# Notebook: a minibinder against Csm2

The target is Csm2, a protein of the CRISPR system Cms from Spirochaetales; the sequence may be one domain of it. Every structure here is modelled rather than measured, and each effect on binding is a computational call that rests on how a structure prediction model rated the interface.

Target sequence: MTDNNQGKAAWRAGYNQRPVQQAANLPSLPSLLTENGKLNAELFKEELLTQIAKAIQNVSKSQMRKVFDEVKRHKFALEAGQKWEDIYPQVLMQKAKISYLCKRKSEDNKIDESYYNNLKKLIFQLADDCRSAEAYKAYATFLEALYGYYYEIARRK

Starting binder, 64 residues: MSEDFKKMTEEELEDFLDNLFNALLSVLLKGVAKGMSEEDFFKWVEKFIDKYVARMKKWREANQ

The starting design lays two helices, its second and third, against helical target residues running from K66 to D108. In the middle, binder L25 and L29 pack on target M93, with L25 also reaching A96, while binder F42 covers L92, K95 and A96. Target Y100 is ringed by binder D18, F21, I49, Y52, V53 and M56. Binder E38 hydrogen-bonds to target Y88 at one edge. Charged pairs surround this core: binder D15 with target K66, D18 and E14 with R104, D50 with K103, and R60 with D108.

## 1. E14I/N22T

This variant is predicted to bind better than the start and becomes the running best. Binder E14 had salt bridges to target R104 and K105 but also sat near D108, which carries the same charge. I14 keeps only the packing on R104, and T22 still packs on K97, as N22 did. Elsewhere F41 gains A96, while D50 loses its salt bridge with K103, and Y52 and V53 lose Y100. Relief from the repulsion at D108 may outweigh the lost pairs, though the two mutations were not separated.

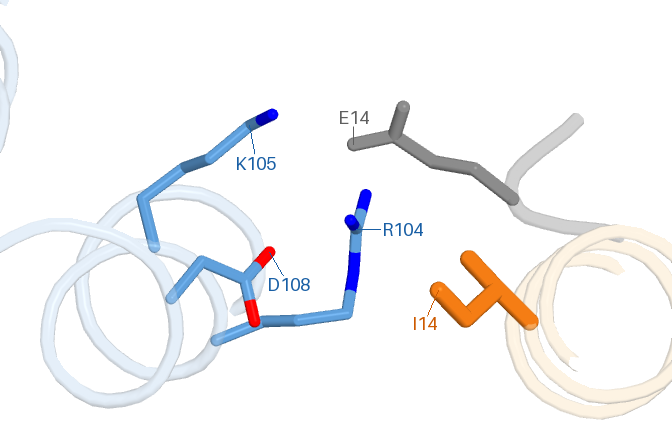
E14I with target residues R104, K105 and D108; the old side chain is gray, the new one orange and the target blue. These views use one predicted model apiece and draw its polar contacts as dashes; the description keeps to bonds found in a majority of the models.

## 2. D18T/M56Q

Together these mutations are expected to hurt badly, and the running best stands. Binder D18 hydrogen-bonds to target Y100, packs on it and forms a salt bridge with R104; M56 packs on R104. The model no longer places the variant with confidence, so its new contacts can't be read. Threonine has no charge to offer R104, a likely part of the loss.

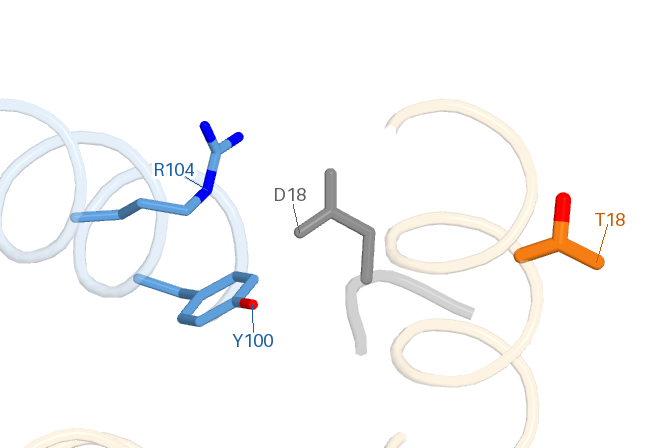
D18T, laid onto the earlier design's pose, with target residues Y100 and R104.

## 3. F16E/A54G

Here the prediction is tighter binding, and both mutations are carried forward. Neither binder position touches the target steadily, before or after. What changes is nearby: V53 packs on target Y100 again, and M56 picks up E107. The contacts don't show how the mutations would cause this. F16E does swap a greasy side chain for a charged one at a position away from the target, which may simply suit the binder itself.

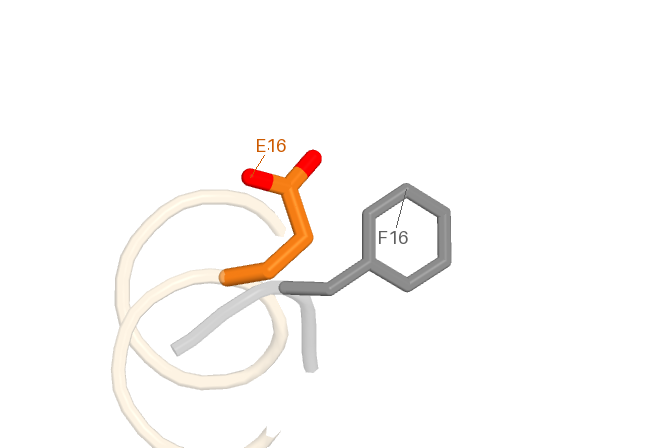
F16E, with no target residue close enough to be drawn.

## 4. I14R/F21M/F42Q

The triple variant is predicted to bind far more weakly, so nothing is kept. In the running best, binder I14 packs on target R104, F21 on Y100, and F42 on L92 and K95. No trustworthy placement comes back for the variant. R14 would put a positive charge near R104 and K105, and Q42 would put a polar group against L92; either could contribute, and the trial can't say which matters more.

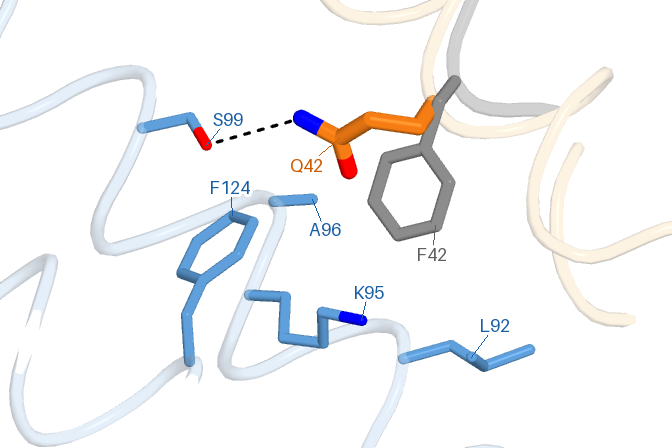
F42Q with target residues L92, K95, A96, S99 and F124.

## 5. L25E/D50Q/K57L

A large predicted loss follows, and the running best is unchanged. Binder L25 had packed on target M93 and A96, and K57 on E107 with a salt bridge; D50 only grazed K103. All three replacements lack steady target contacts. The whole pose shifts: F21 gains A96, but T22 leaves K97 and L29 leaves L92 and M93. A charged glutamate is probably a poor fit for the greasy patch that L25 filled.

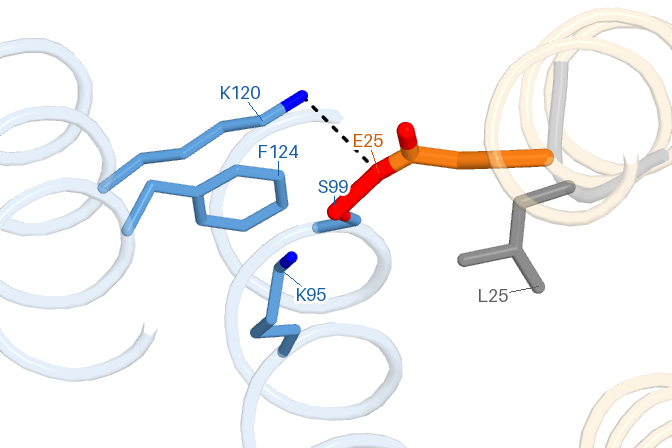
L25E, with the old binder laid onto the new pose, and target residues K95, S99, K120 and F124.

## 6. E38M/V53S

This pair is predicted to bind far worse and is dropped. Binder M38 still packs on target Y88 and L92, but E38's hydrogen bond to Y88 is gone. S53 gains a hydrogen bond to E107 while giving up V53's packing on Y100, K103 and R104. T22 also loses K97, and M56 and K57 no longer pack on E107. Serine is small and polar, so one new hydrogen bond may not repay the lost packing.

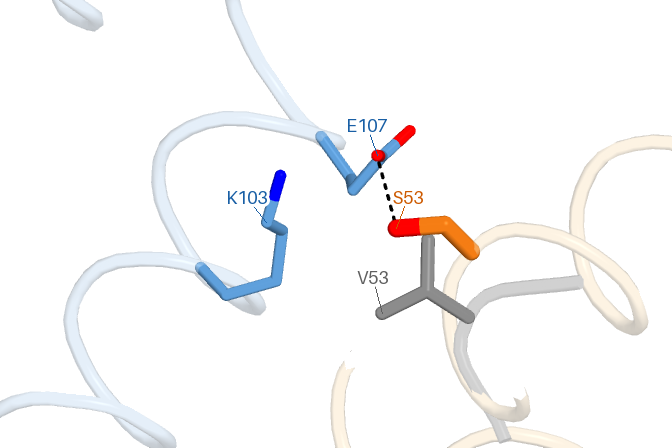
V53S, with the old binder laid onto the new pose, and target residues K103 and E107.

## 7. E38I/V45F

Again the variant is expected to hurt binding severely, leaving the running best in place. Binder E38 starts with its hydrogen bond to target Y88 and packing on Y88 and L92; V45 packs on A96. The modelled pose is too uncertain to compare contacts. Isoleucine can't replace the side-chain hydrogen bond, and phenylalanine may be too bulky beside A96.

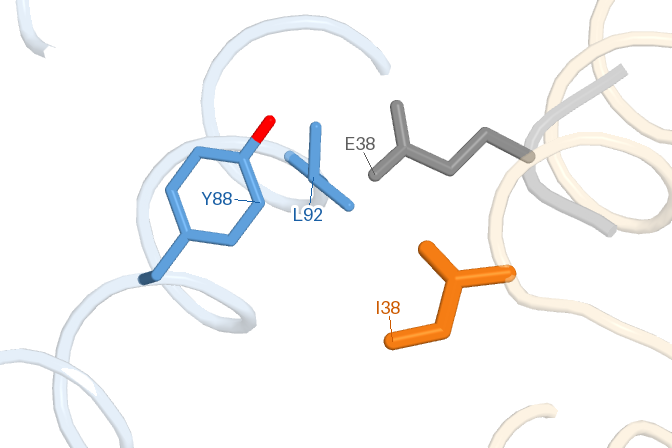
E38I with target residues Y88 and L92.

## 8. F21V/I49M/D50Q

Predicted binding drops sharply, and the mutations are discarded. Binder F21 packs on target Y100, I49 spans S99, Y100 and K103, and D50 is barely in reach of K103. With the variant's position unresolved, no replacement contacts can be trusted. Valine is smaller than phenylalanine and has no aromatic ring, so it likely covers Y100 less well.

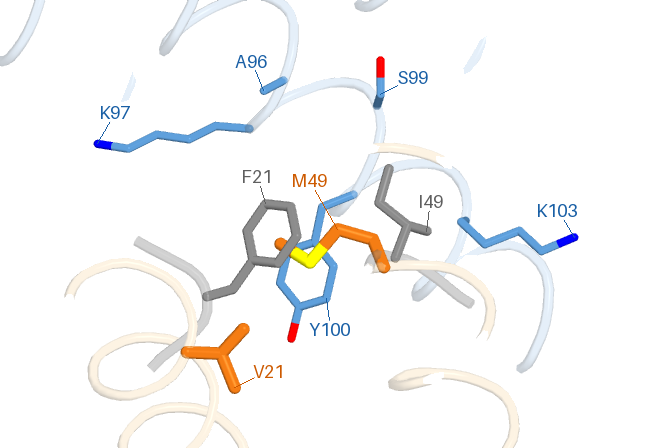
I49M and F21V, laid onto the earlier design's pose, with target residues A96, K97, S99, Y100 and K103.

## 9. E38K/K57E

Both mutations reverse a charge, and the variant is predicted to bind much more weakly; the running best stays. Binder E38 hydrogen-bonds to target Y88 and packs on Y88 and L92, while K57 packs on E107 and pairs with its charge. The model gives no reliable pose. E57 would face E107 with a matching negative charge, a plausible source of repulsion.

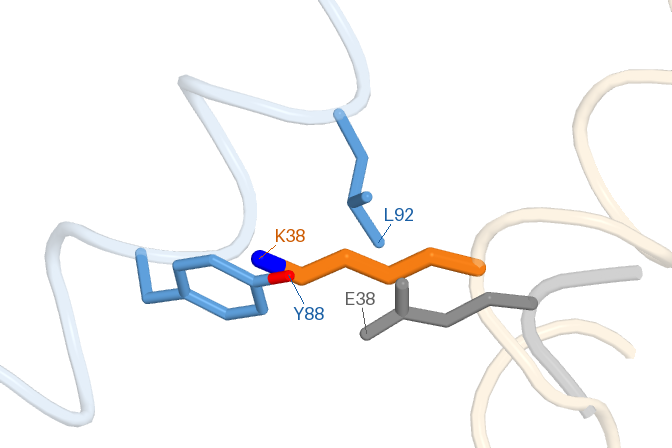
E38K, laid onto the earlier design's pose, with target residues Y88 and L92.

## 10. S26N/L29D/E38T

Another heavy predicted loss, and no change to the running best. Binder S26 only brushes target M93, but L29 packs on P89, L92 and M93, and E38 holds Y88 and L92. The variant's placement is unreliable. Aspartate would bring a charge into L29's hydrophobic surroundings, which probably costs binding, though E38T changes an important-looking contact at the same time.

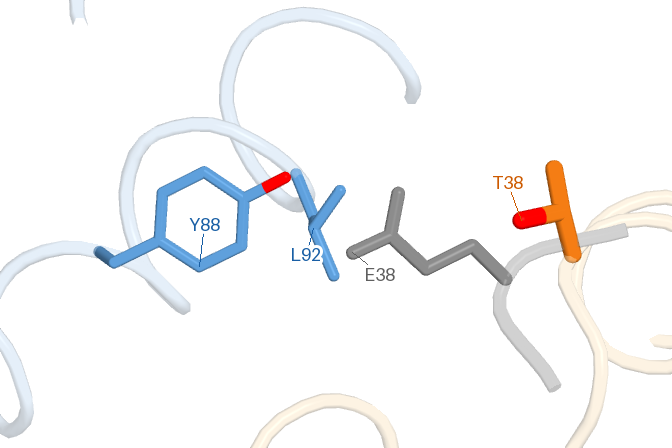
E38T, laid onto the earlier design's pose, with target residues Y88 and L92.

## 11. D18E/F21L/T22S

These conservative swaps are still predicted to make binding far worse, and they are not kept. Binder E18 retains D18's packing on target Y100 and salt bridge with R104 but loses the hydrogen bond to Y100. L21 still packs on Y100, and S22 makes only slight contact with M93 and K97. Leucine lacks phenylalanine's aromatic ring, which may matter against a tyrosine, yet the contacts alone hardly explain so large a drop.

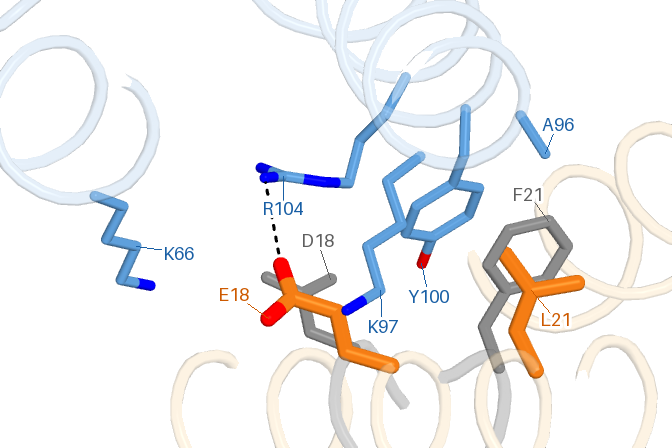
D18E and F21L with target residues K66, A96, K97, Y100 and R104.

## 12. L25W/F41W

The double tryptophan variant is expected to hurt binding greatly; the running best holds. Binder L25 packs on target M93 and A96, and F41 on L92 and A96. The new arrangement can't be modelled with confidence. Two larger side chains around small A96 may crowd the interface.

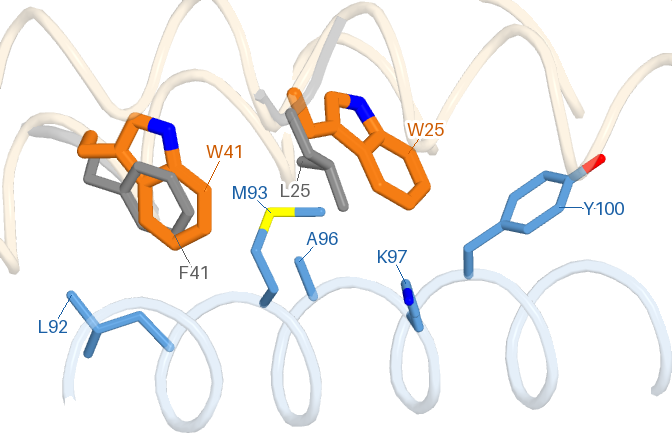
L25W and F41W with target residues L92, M93, A96, K97 and Y100.

## 13. V45I/I49W

This variant is predicted to bind far more weakly and goes no further. Binder I45 keeps V45's packing on target A96. W49 gives up S99 but holds Y100 and K103 and adds R104 and E107. Meanwhile F21 gains A96 and V32 gains L92, yet I14 loses R104, T22 loses K97, and L25 trades A96 for K97. Tryptophan's bulk may push its neighbors out of place, so more contact at one position need not mean a better interface.

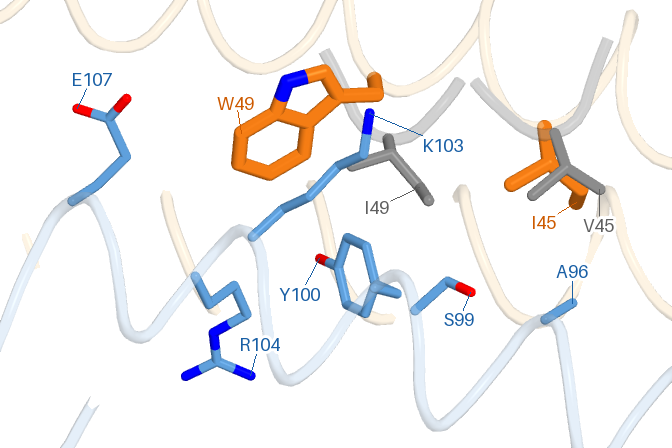
I49W and V45I with target residues A96, S99, Y100, K103, R104 and E107.

## 14. L25V/L29H/E38L

A steep predicted loss leaves the running best as it was. Binder L25 packs on target M93 and A96, L29 on P89, L92 and M93, and E38 on Y88 and L92 with its hydrogen bond. The variant settles into no dependable pose. Histidine is more polar than leucine and probably suits L29's greasy setting poorly; the shares of the other two mutations are unknown.

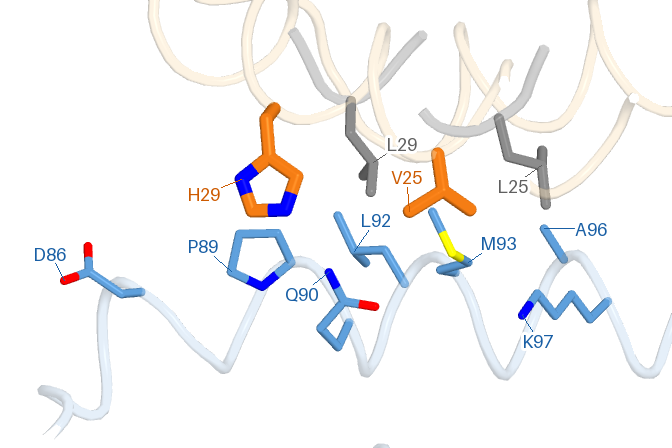
L25V and L29H, laid onto the earlier design's pose, with target residues D86, P89, Q90, L92, M93, A96 and K97.

## 15. F41W/I49K

Predicted binding is much worse, and the running best remains. Binder F41 packs on target L92 and A96; I49 packs on S99, Y100 and K103. Contacts in the variant can't be judged, for want of a confident pose. K49 would set a positive charge near positive K103, which likely disfavors it.

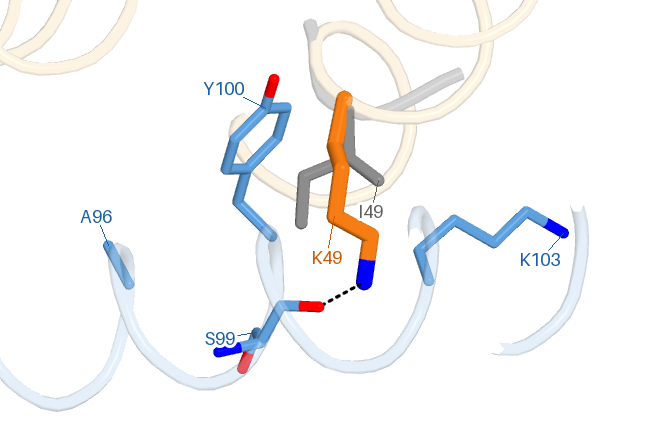
I49K with target residues A96, S99, Y100 and K103.

## 16. F21M/L25Y/K57H

The variant is predicted to bind worse, a plain loss rather than a drastic one, and is set aside. Binder M21 still packs on target Y100. Y25 keeps M93 and A96, adds K97 and hydrogen-bonds to the backbone of A96. H57, however, barely meets E107, where K57 had packed and formed a salt bridge. L17 gains Y100, while V53 loses R104 and M56 loses E107. The weakened charge pairing at E107 may outweigh Y25's additions.

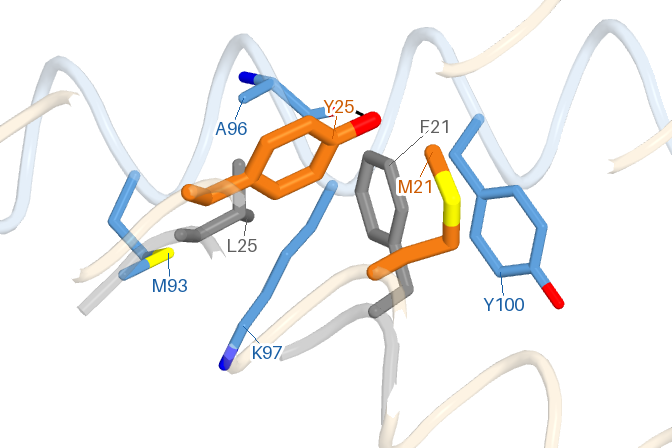
L25Y and F21M with target residues M93, A96, K97 and Y100.

## 17. D18E/L24V/R55I

This combination brings a predicted gain and becomes the running best. Binder E18 now forms a salt bridge with target K66, in place of D18's contacts with Y100 and R104. F21 adds A96, and T22 loses K97. Positions 24 and 55 have no steady target contact before or after. Glutamate's longer side chain may help it pair with K66, but the contacts don't settle which mutation brings the gain.

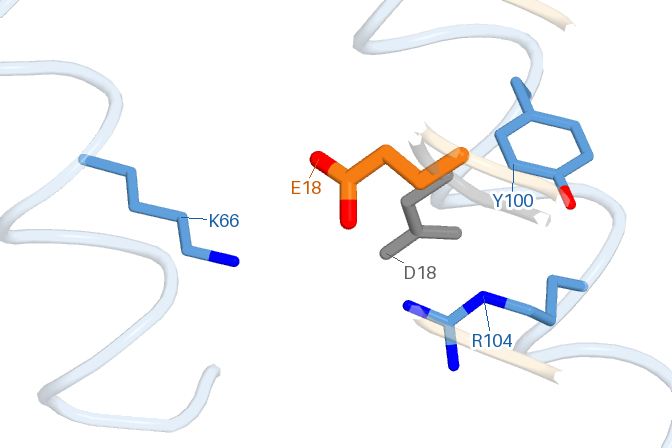
D18E with target residues K66, Y100 and R104.

## The final design

The overall best is this last variant, carrying E14I, F16E, D18E, N22T, L24V, A54G and R55I. It is predicted to bind far better than the start, with a confidently modelled interface.

Final binder: MSEDFKKMTEEELIDELENLFTAVLSVLLKGVAKGMSEEDFFKWVEKFIDKYVGIMKKWREANQ

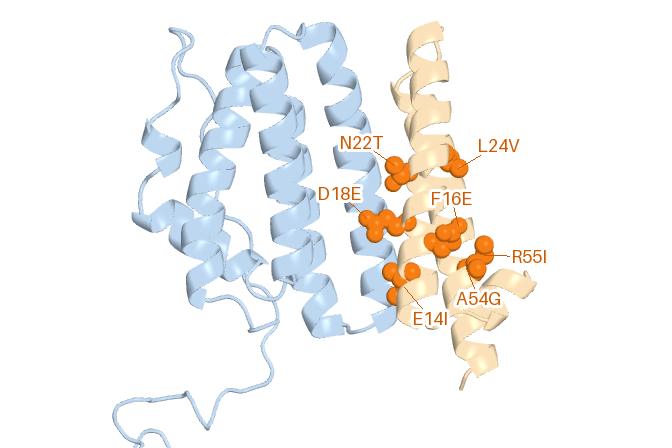
The whole final complex, with the target pale blue, the binder pale orange and the side chains that differ from the start as orange spheres.

## What this target wants from a binder

The predictions favor a greasy core with charges placed around it. Binder L25, L29, F41, F42 and V45 cover target P89, L92, M93, K95 and A96, and call for hydrophobic side chains of fitting size. Charged or polar replacements at 25, 29 and 42 all came in losing variants, as did tryptophan at 25 and 41 and phenylalanine at 45.

Around target Y100, the predictions favor keeping F21, I49 and V53. Methionine, valine and leucine at 21 never appeared in a gain, nor did methionine, tryptophan or lysine at 49.

At the edges, polar chemistry matters. E38, which both packs and hydrogen-bonds at Y88, was never replaced without a large predicted loss. K57 suits negative E107, and R60, never varied, pairs with D108. Position 14 seems to accept an uncharged isoleucine beside R104. Position 18 is less clear: glutamate appears in one large loss and one gain, so its companions matter.

Nearly all of these mutations were tried in company, so each lesson is a lean, not a proof. The safest reading is to keep the hydrophobic core, match charges at the rim, and avoid both buried charge and excess bulk.